# Editing a nanobody against a DUF2185 domain-containing protein

The target is a DUF2185 domain-containing protein from Sphingobium terrigena.

Target sequence: MSWIFDQAPNVACIADRSIMDGRPVLTVAHYEDDHSWAFLDGSLFDPADALVVAMSEVVDRHPDLAEVADLPSGWSATRIAKGQPWLRLKDE

Starting nanobody, numbered sequentially along the chain: EVQLVESGGGLVQAGGSLRLSCVASGIGASVIFMAWYRQPPGNERDWVATIFRRSTSYADSVKGRFTVSRDNAKNTLYLQMNSLEPEDTATYYCWDKLQDIWGQGTLVTVSS

Here is the predicted structure of the unmutated complex.
Amino acid sequence: MSWIFDQAPNVACIADRSIMDGRPVLTVAHYEDDHSWAFLDGSLFDPADALVVAMSEVVDRHPDLAEVADLPSGWSATRIAKGQPWLRLKDE
Amino acid sequence: EVQLVESGGGLVQAGGSLRLSCVASGIGASVIFMAWYRQPPGNERDWVATIFRRSTSYADSVKGRFTVSRDNAKNTLYLQMNSLEPEDTATYYCWDKLQDIWGQGTLVTVSS
């Protein structure tokens, strides 16, 4: 599978600890100001528990993220569960 | 390269207030994912607060007394410290978590 995200595999992103521990990604943000990505489990976000990891560490664990690789900067995507459709919303 | 400079430290009586600033400068500077740590004399650095965009988290020992905020236009992170206690005496550091860069620190001394 080729790499299809706009950030290189070794570029840092923000991830909830839980998704690195195997919980599904339910919220994805692609930030306009720095083009960074955040991959979240959909719960109330606690920045003290968030990790800074390489893009590949998240995407390799969660290959279904390919479904949102085309999410434009300044947008978020949410779903109610793994395997369900993503709802995309423009931030701001 | 990005640099962080803390300011606003000083001597204050117990029960008083101080506001610390952390100014980020240089190409690519931002204050999006930042933390405050403090190092009491003779001790290790302790986590105080973290901010990512609009989300914040605080150590239990400062919750309700300290508030972190930022001004994106000035690339400045703030720590408002109220109801200061002598155990808050420490050098306070800001940390850019995305770039792994620390400031030089600003000393806060709280007298009884």

All structures and binding outcomes here are computed predictions, not measurements.

## Trial 1: S57I

Problem: The starting nanobody is the baseline. What happens when S57I replaces a small polar side chain in its CDR2 loop with a branched hydrophobic one?

Solution: The edit is predicted to diminish binding and is dropped. Binder Ser57 hydrogen-bonds to target Asp46 and rests against target Pro47, whereas the variant cannot be placed reliably. Isoleucine has no hydroxyl, so losing that hydrogen bond is a plausible cause.

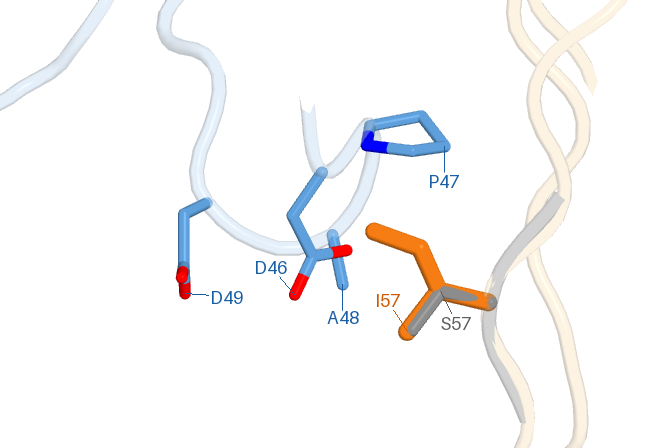
S57I overlaid on the baseline pose, with the old side chain gray, the new one orange, and target Asp46, Pro47, Ala48 and Asp49 blue. These views use one predicted model apiece and draw its polar contacts as dashes; the text counts only contacts that most of the models share.

## Trial 2: S55D and Q99R

Problem: S55D adds a negative charge to CDR2, and Q99R adds a positive one to CDR3. How does the pair fare?

Solution: It comes out ahead in the prediction and becomes the baseline. Binder Asp55 lies against target Phe45 and Pro47, as serine did. Binder Gln99 had no stable partner, but Arg99 forms a salt bridge with target Asp34, and binder Phe33 gains contact with target Pro47. The charge pairing may explain the gain, though neither edit can be credited alone.

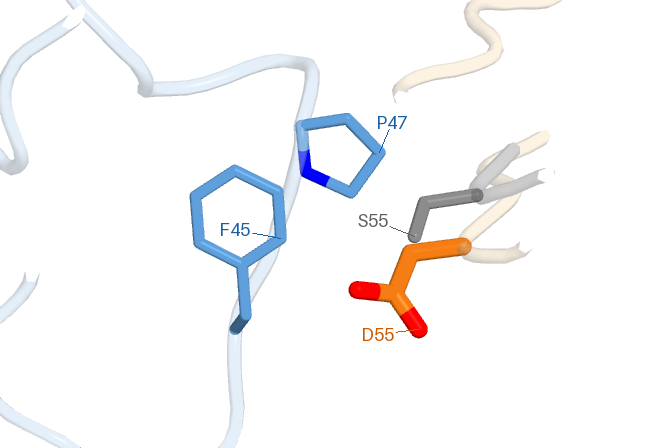
S55D beside target Phe45 and Pro47.

## Trial 3: F52Y and R53L

Problem: In CDR2, F52Y adds a hydroxyl to a ring while R53L removes a positive charge. What follows?

Solution: The pair underperforms badly in silico and is discarded. Binder Phe52 nestles among target Ile14, Tyr31, Ala38 and Phe45, and binder Arg53 leans on target Tyr31. The variant has no trustworthy pose, and this trial alone cannot say which edit is responsible.

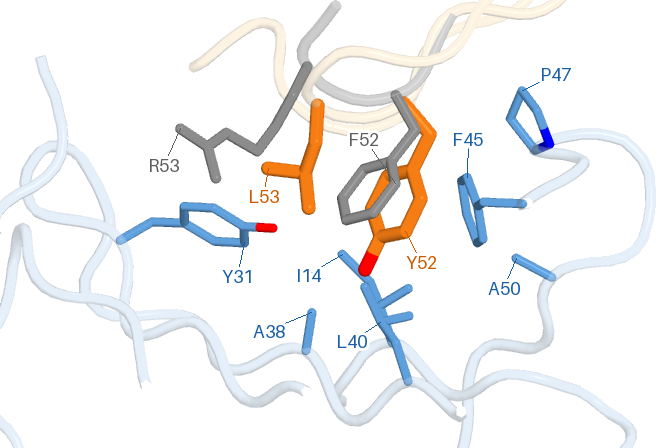
F52Y and R53L overlaid on the baseline pose, near target Ile14, Tyr31, Ala38 and Phe45.

## Trial 4: F33Y

Problem: What does adding a hydroxyl to a CDR1 ring through F33Y do?

Solution: The edit is computed to be strongly unfavorable, so the baseline stands. Binder Phe33 sits in a hydrophobic patch formed by target Ile14, Pro47, Ala50 and Val52. With tyrosine, no dependable arrangement emerges, perhaps because the extra length and polarity are hard to accommodate there.

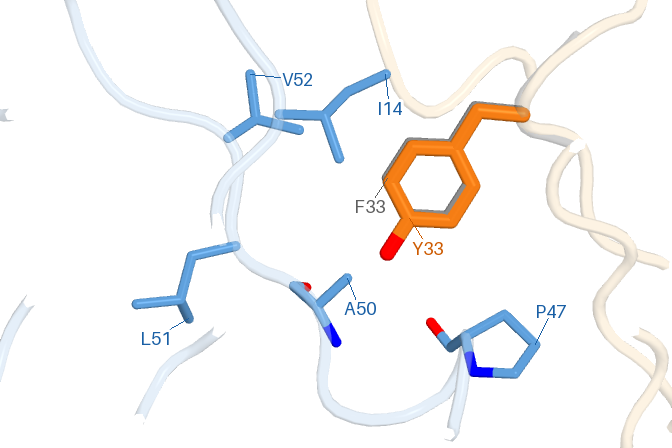
F33Y superimposed on the baseline pose, with target Ile14, Pro47, Ala50 and Val52.

## Trial 5: F33G

Problem: F33G removes that CDR1 side chain and makes the backbone more flexible. Which way does the prediction move?

Solution: Glycine is predicted to diminish binding sharply and is not kept. The nanobody's placement becomes uncertain. Glycine offers nothing to replace the ring against target Ile14, Pro47, Ala50 and Val52, which suggests that this patch needs to be covered.

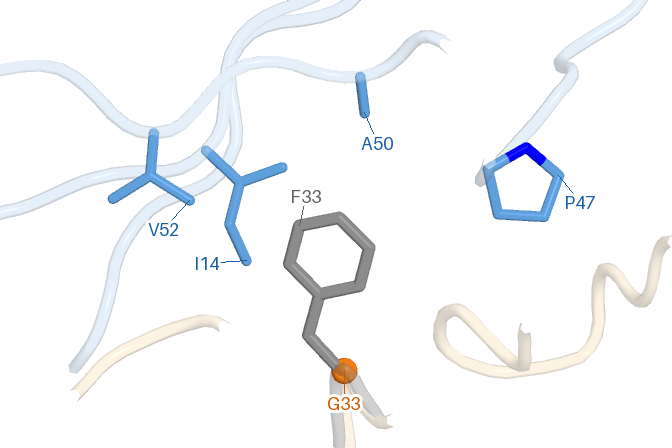
F33G laid over the baseline pose, with target Ile14, Pro47, Ala50 and Val52.

## Trial 6: R99Y

Problem: How does the nanobody respond when R99Y trades a CDR3 charge for a neutral aromatic ring?

Solution: It comes out far behind in the prediction, and arginine stays. Binder Arg99 pairs with target Asp34, a salt bridge that tyrosine cannot form, and the variant finds no convincing pose. This supports the idea that a positive charge is useful here.

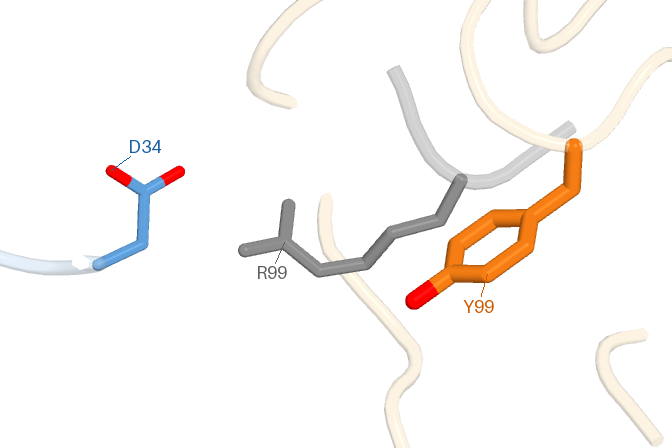
R99Y shown with target Asp34.

## Trial 7: F33I and R53H

Problem: F33I puts a branched aliphatic group in CDR1, and R53H puts a shorter, mostly neutral side chain in CDR2. What is their joint effect?

Solution: Together they are computed to be highly unfavorable, and neither is retained. The edits alter both the binder ring covering target Ile14 and Val52 and the binder arginine touching target Tyr31. The resulting complex is too uncertain to read, and either edit could be at fault.

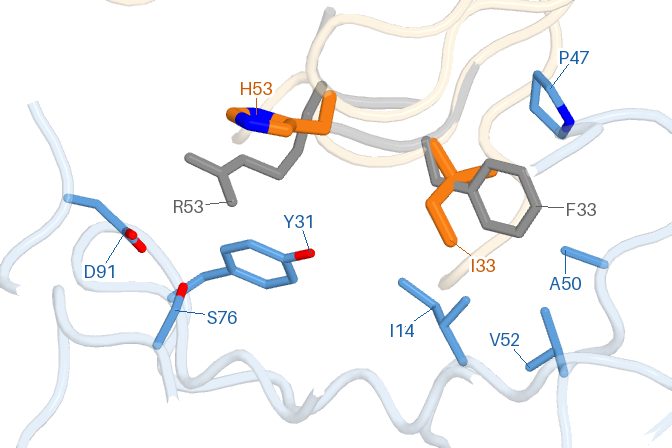
F33I and R53H overlaid on the baseline pose, with target Ile14, Tyr31, Pro47 and Val52.

## Trial 8: F33I

Problem: What does F33I do alone, keeping this CDR1 position hydrophobic while changing its shape?

Solution: It underperforms by a wide margin in silico, leaving the baseline unchanged. The fit of binder Phe33 against target Ile14, Pro47, Ala50 and Val52 gives way to an unreliable pose. Hydrophobicity alone seems insufficient, and the reach and flat face of the ring may matter.

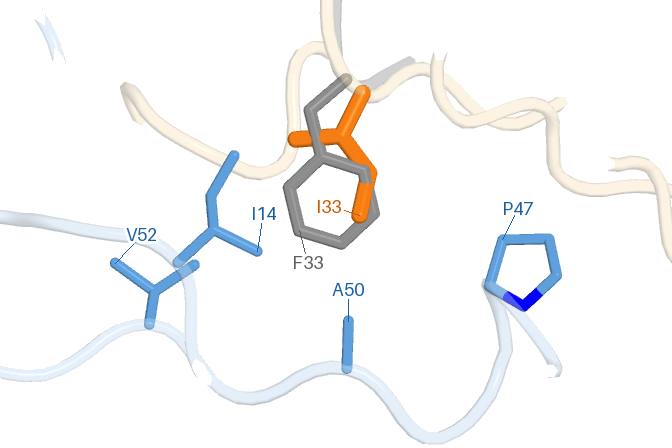
F33I with target Ile14, Pro47, Ala50 and Val52.

## Trial 9: D55A

Problem: D55A trims an acidic CDR2 side chain to a methyl group. Does that help or hurt?

Solution: The variant comes out behind in the prediction and is set aside. Binder Ala55 still touches target Phe45 and Pro47, as aspartate did, but binder Phe33 loses contact with target Pro47. A smaller side chain may support the neighboring packing less well.

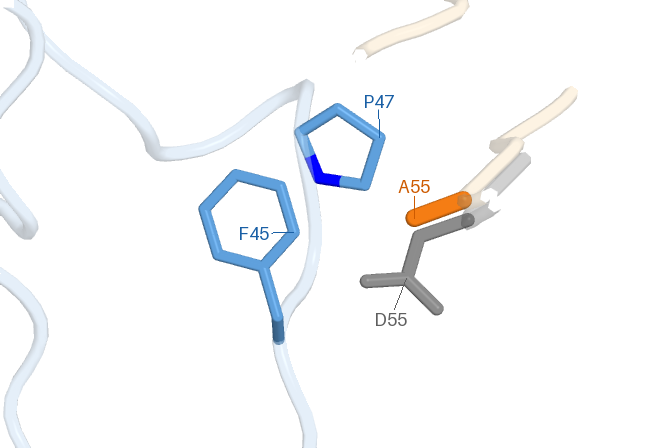
D55A next to target Phe45 and Pro47.

## Trial 10: F33L and K97R

Problem: F33L keeps a hydrophobic group in CDR1, and K97R keeps a positive charge in CDR3. How do they perform together?

Solution: They are predicted to diminish binding greatly, and both are dropped. Binder Lys97 only grazes target Pro47 and Val52, while binder Phe33 is seated against both. The variant has no credible placement. Loss of the ring would fit the earlier trials, but an effect of K97R cannot be excluded.

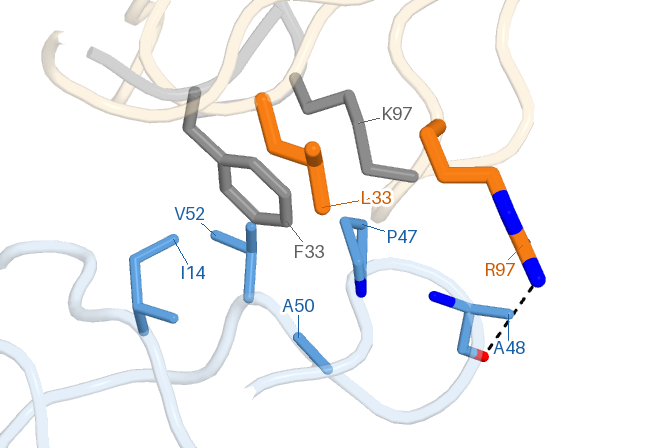
F33L and K97R with target Ile14, Pro47, Ala50 and Val52.

## Trial 11: I32P and R99Y

Problem: What results from stiffening the CDR1 backbone with I32P while making R99Y in CDR3?

Solution: The combination is computed to be very unfavorable and is not adopted. In the baseline, binder Ile32 contacts target Tyr31 and Asp33, and binder Arg99 bridges to target Asp34. No reliable pose survives the edits. Since R99Y alone already causes a large drop, proline's contribution is unknown.

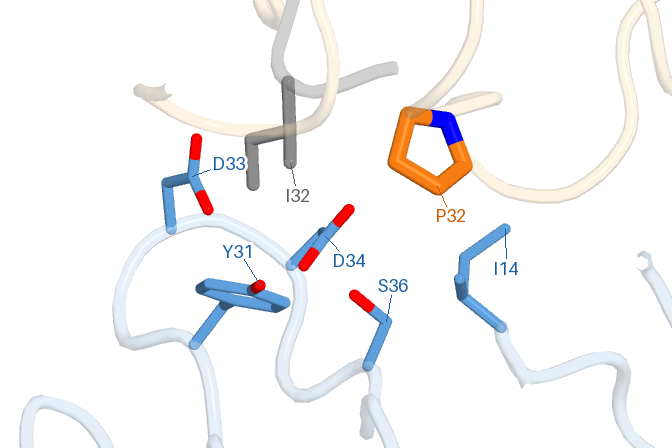
I32P with target Tyr31, Asp33, Asp34 and Ser36.

## Trial 12: L98N

Problem: L98N exchanges a hydrophobic CDR3 side chain for an amide of similar size. What is the effect?

Solution: The edit falls far behind in the prediction, so leucine remains. Binder Leu98 rests on target Ala12 and Ile14, while the variant's position is unresolved. Those nonpolar side chains offer an amide no hydrogen bonds, which probably makes asparagine costly to bury.

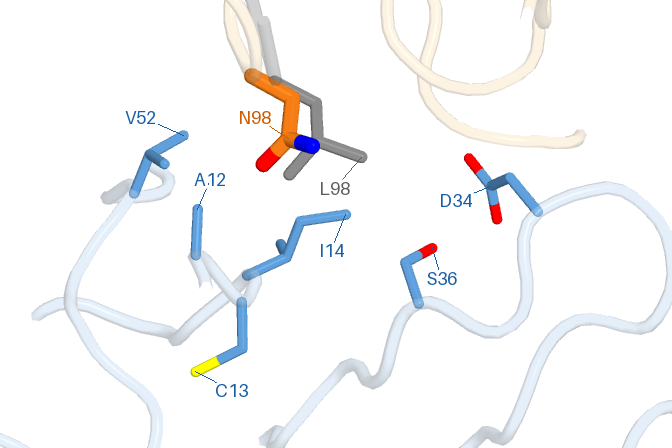
L98N superimposed on the baseline pose, near target Ala12, Ile14 and Val52.

## Trial 13: F33I and T50S

Problem: Here F33I in CDR1 comes with T50S, which removes a methyl group from CDR2. How does this compare with the baseline?

Solution: It underperforms heavily in silico and is discarded. Binder Thr50 meets target Pro47 and Ala48, beside the patch under binder Phe33, and the variant yields no dependable contacts. Serine does not rescue F33I, but its own effect cannot be separated out.

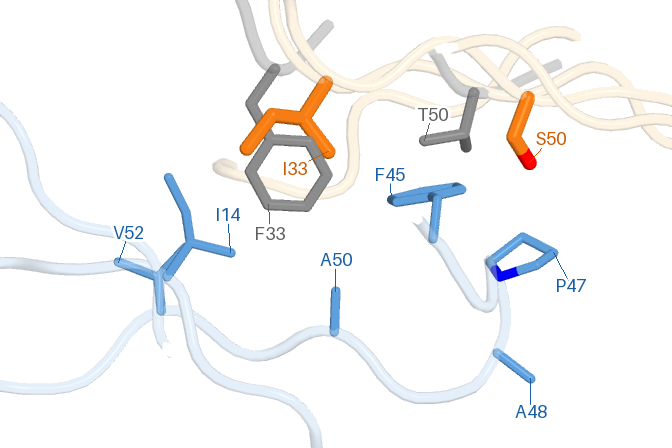
F33I and T50S with target Ile14, Pro47, Ala48 and Val52.

## Trial 14: F33S and R53L

Problem: F33S makes a CDR1 position small and polar, while R53L makes a CDR2 position hydrophobic. Where does that leave the design?

Solution: The pair is predicted to diminish binding severely, and the baseline holds. Serine is probably too small to replace binder Phe33 over target Ile14 and Val52, and leucine may not replace binder Arg53 beside target Tyr31. With the pose uncertain and the edits combined, neither explanation is established.

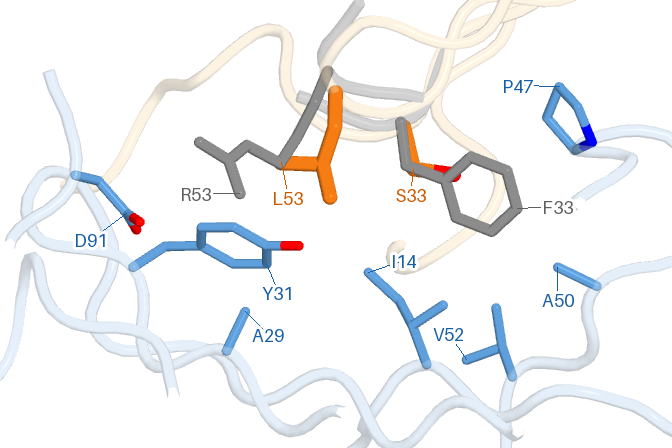
F33S and R53L laid over the baseline pose, with target Ile14, Tyr31, Pro47 and Val52.

## Trial 15: F52Y

Problem: What happens when F52Y adds its hydroxyl to CDR2 with no accompanying edit?

Solution: It is predicted to boost binding and joins S55D and Q99R in the baseline. Binder Tyr52 keeps the ring's contacts with target Ile14, Tyr31 and Phe45, though not Ala38. Elsewhere, binder Lys97 gains a hydrogen bond to the backbone of target Ala50, so the benefit may come from a small shift in seating. This design differs from the trial 3 variant only at binder position 53, which points to R53L as the damaging edit there.

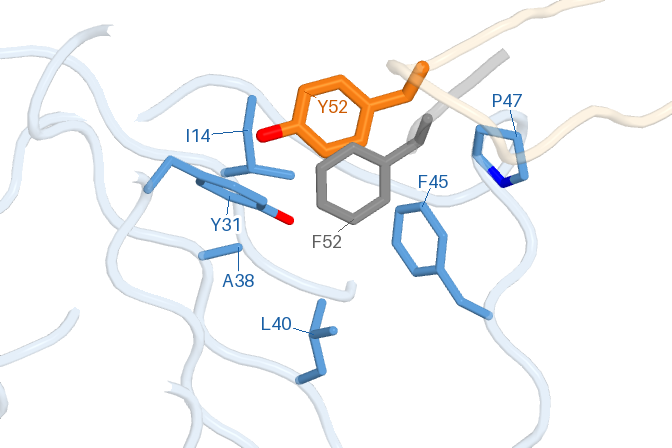
F52Y among target Ile14, Tyr31, Ala38 and Phe45.

## Trial 16: F33Y

Problem: With binder Tyr52 now in place, how does F33Y in CDR1 fare?

Solution: It is computed to be unfavorable, and phenylalanine stays. Binder Tyr33 keeps contact with target Ile14, Pro47 and Val52, loses Ala50, and hydrogen-bonds to the Pro47 backbone. Binder Ser30 gains a hydrogen bond to target Asp34, while binder Ile32 and Tyr52 pick up target Tyr31 and Ala38, respectively.

However, binder Tyr52 and Arg53 both lose target Tyr31, and Arg53 loses a salt bridge to target Asp33. These losses apparently outweigh the gains, a reminder to judge a new hydrogen bond alongside changes across the whole interface.

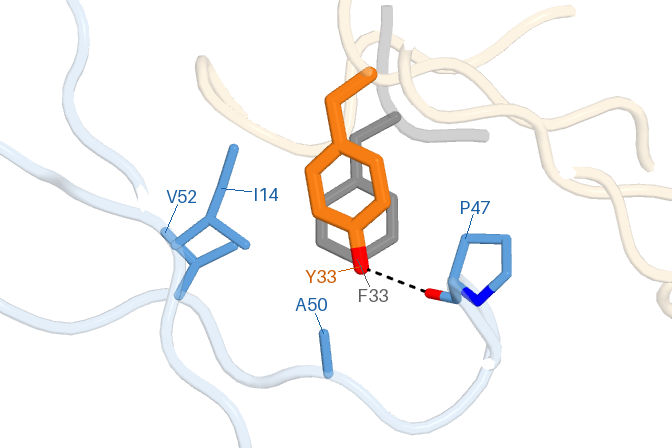
F33Y beside target Ile14, Pro47, Ala50 and Val52.

## Trial 17: D55W

Problem: D55W replaces a small acidic group in CDR2 with a bulky aromatic one. What does the prediction say?

Solution: The variant outperforms the baseline in silico and replaces it. Binder Trp55 touches target Phe45 and Pro47, as aspartate did, while binder Tyr52 loses contact with target Tyr31. The contact partners alone do not explain the gain. Plausibly, the broad indole covers the target's phenyl and proline rings better than a small side chain can.

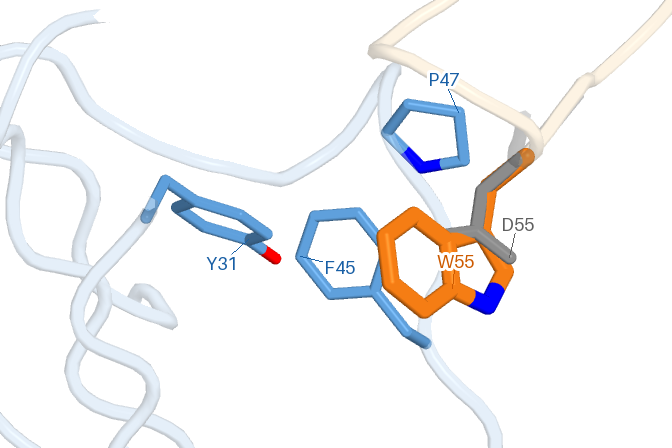
D55W with target Tyr31, Phe45 and Pro47.

## Trial 18: R53T and T56I

Problem: Within CDR2, R53T introduces a short neutral side chain and T56I a hydrophobic one. What do they do together?

Solution: They come out far behind in the prediction, and neither is kept. Binder Arg53 lies against target Tyr31, forms salt bridges with target Asp33 and Asp34, and hydrogen-bonds to target Ser36. Binder Thr56 merely brushes target Pro47. The variant cannot be positioned with confidence. Losing arginine is the likelier cause, although the edits are not tested separately.

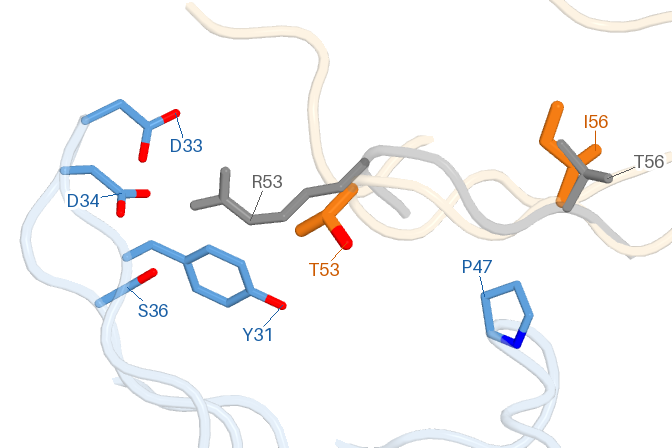
R53T and T56I overlaid on the baseline pose, with target Tyr31, Asp33, Asp34, Ser36 and Pro47.

## The design with F52Y, S55W and Q99R

The best design overall comes from trial 17 and differs from the start by F52Y, S55W (by way of aspartate) and Q99R. It far outperforms the starting nanobody in silico, and its interface is predicted with moderate confidence.

Final sequence: EVQLVESGGGLVQAGGSLRLSCVASGIGASVIFMAWYRQPPGNERDWVATIYRRWTSYADSVKGRFTVSRDNAKNTLYLQMNSLEPEDTATYYCWDKLRDIWGQGTLVTVSS

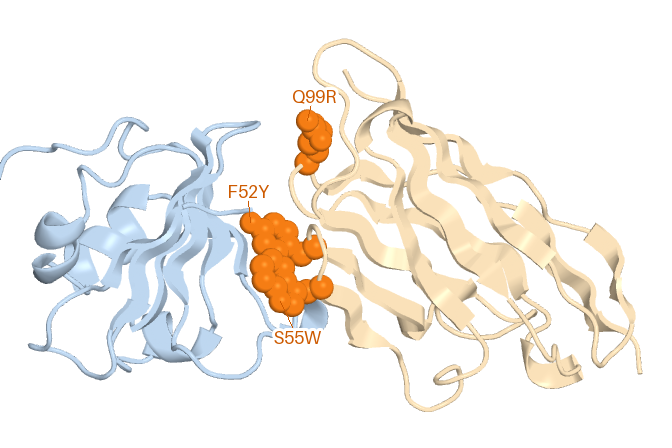
The whole final complex, with the target pale blue, the binder pale orange, and side chains that differ from the start as orange spheres.

## What this target wants from a binder

The predictions favor aromatic side chains over the target's hydrophobic surface: binder Phe33 on target Ile14, Pro47 and Val52, binder Tyr52 on target Ile14 and Phe45, and binder Trp55 on target Phe45 and Pro47. Binder Thr50 and framework Trp47 extend this packing to target Ala48, while binder Leu98 meets target Val52.

Around that core, they favor arginine at binder position 53, facing target Asp33 and Asp34, and a small hydrogen-bonding residue at position 57, facing target Asp46. Binder Lys97 adds a hydrogen bond to the target backbone at Ala50. Arginine is also preferred to tyrosine at binder position 99, although its salt bridge is not among the final design's contacts.

The clearest thing to avoid is replacing binder Phe33, where tyrosine, glycine and isoleucine each diminish predicted binding. The predictions also disfavor asparagine at binder position 98, isoleucine at 57, alanine at 55, and every tested combination that removes Arg53.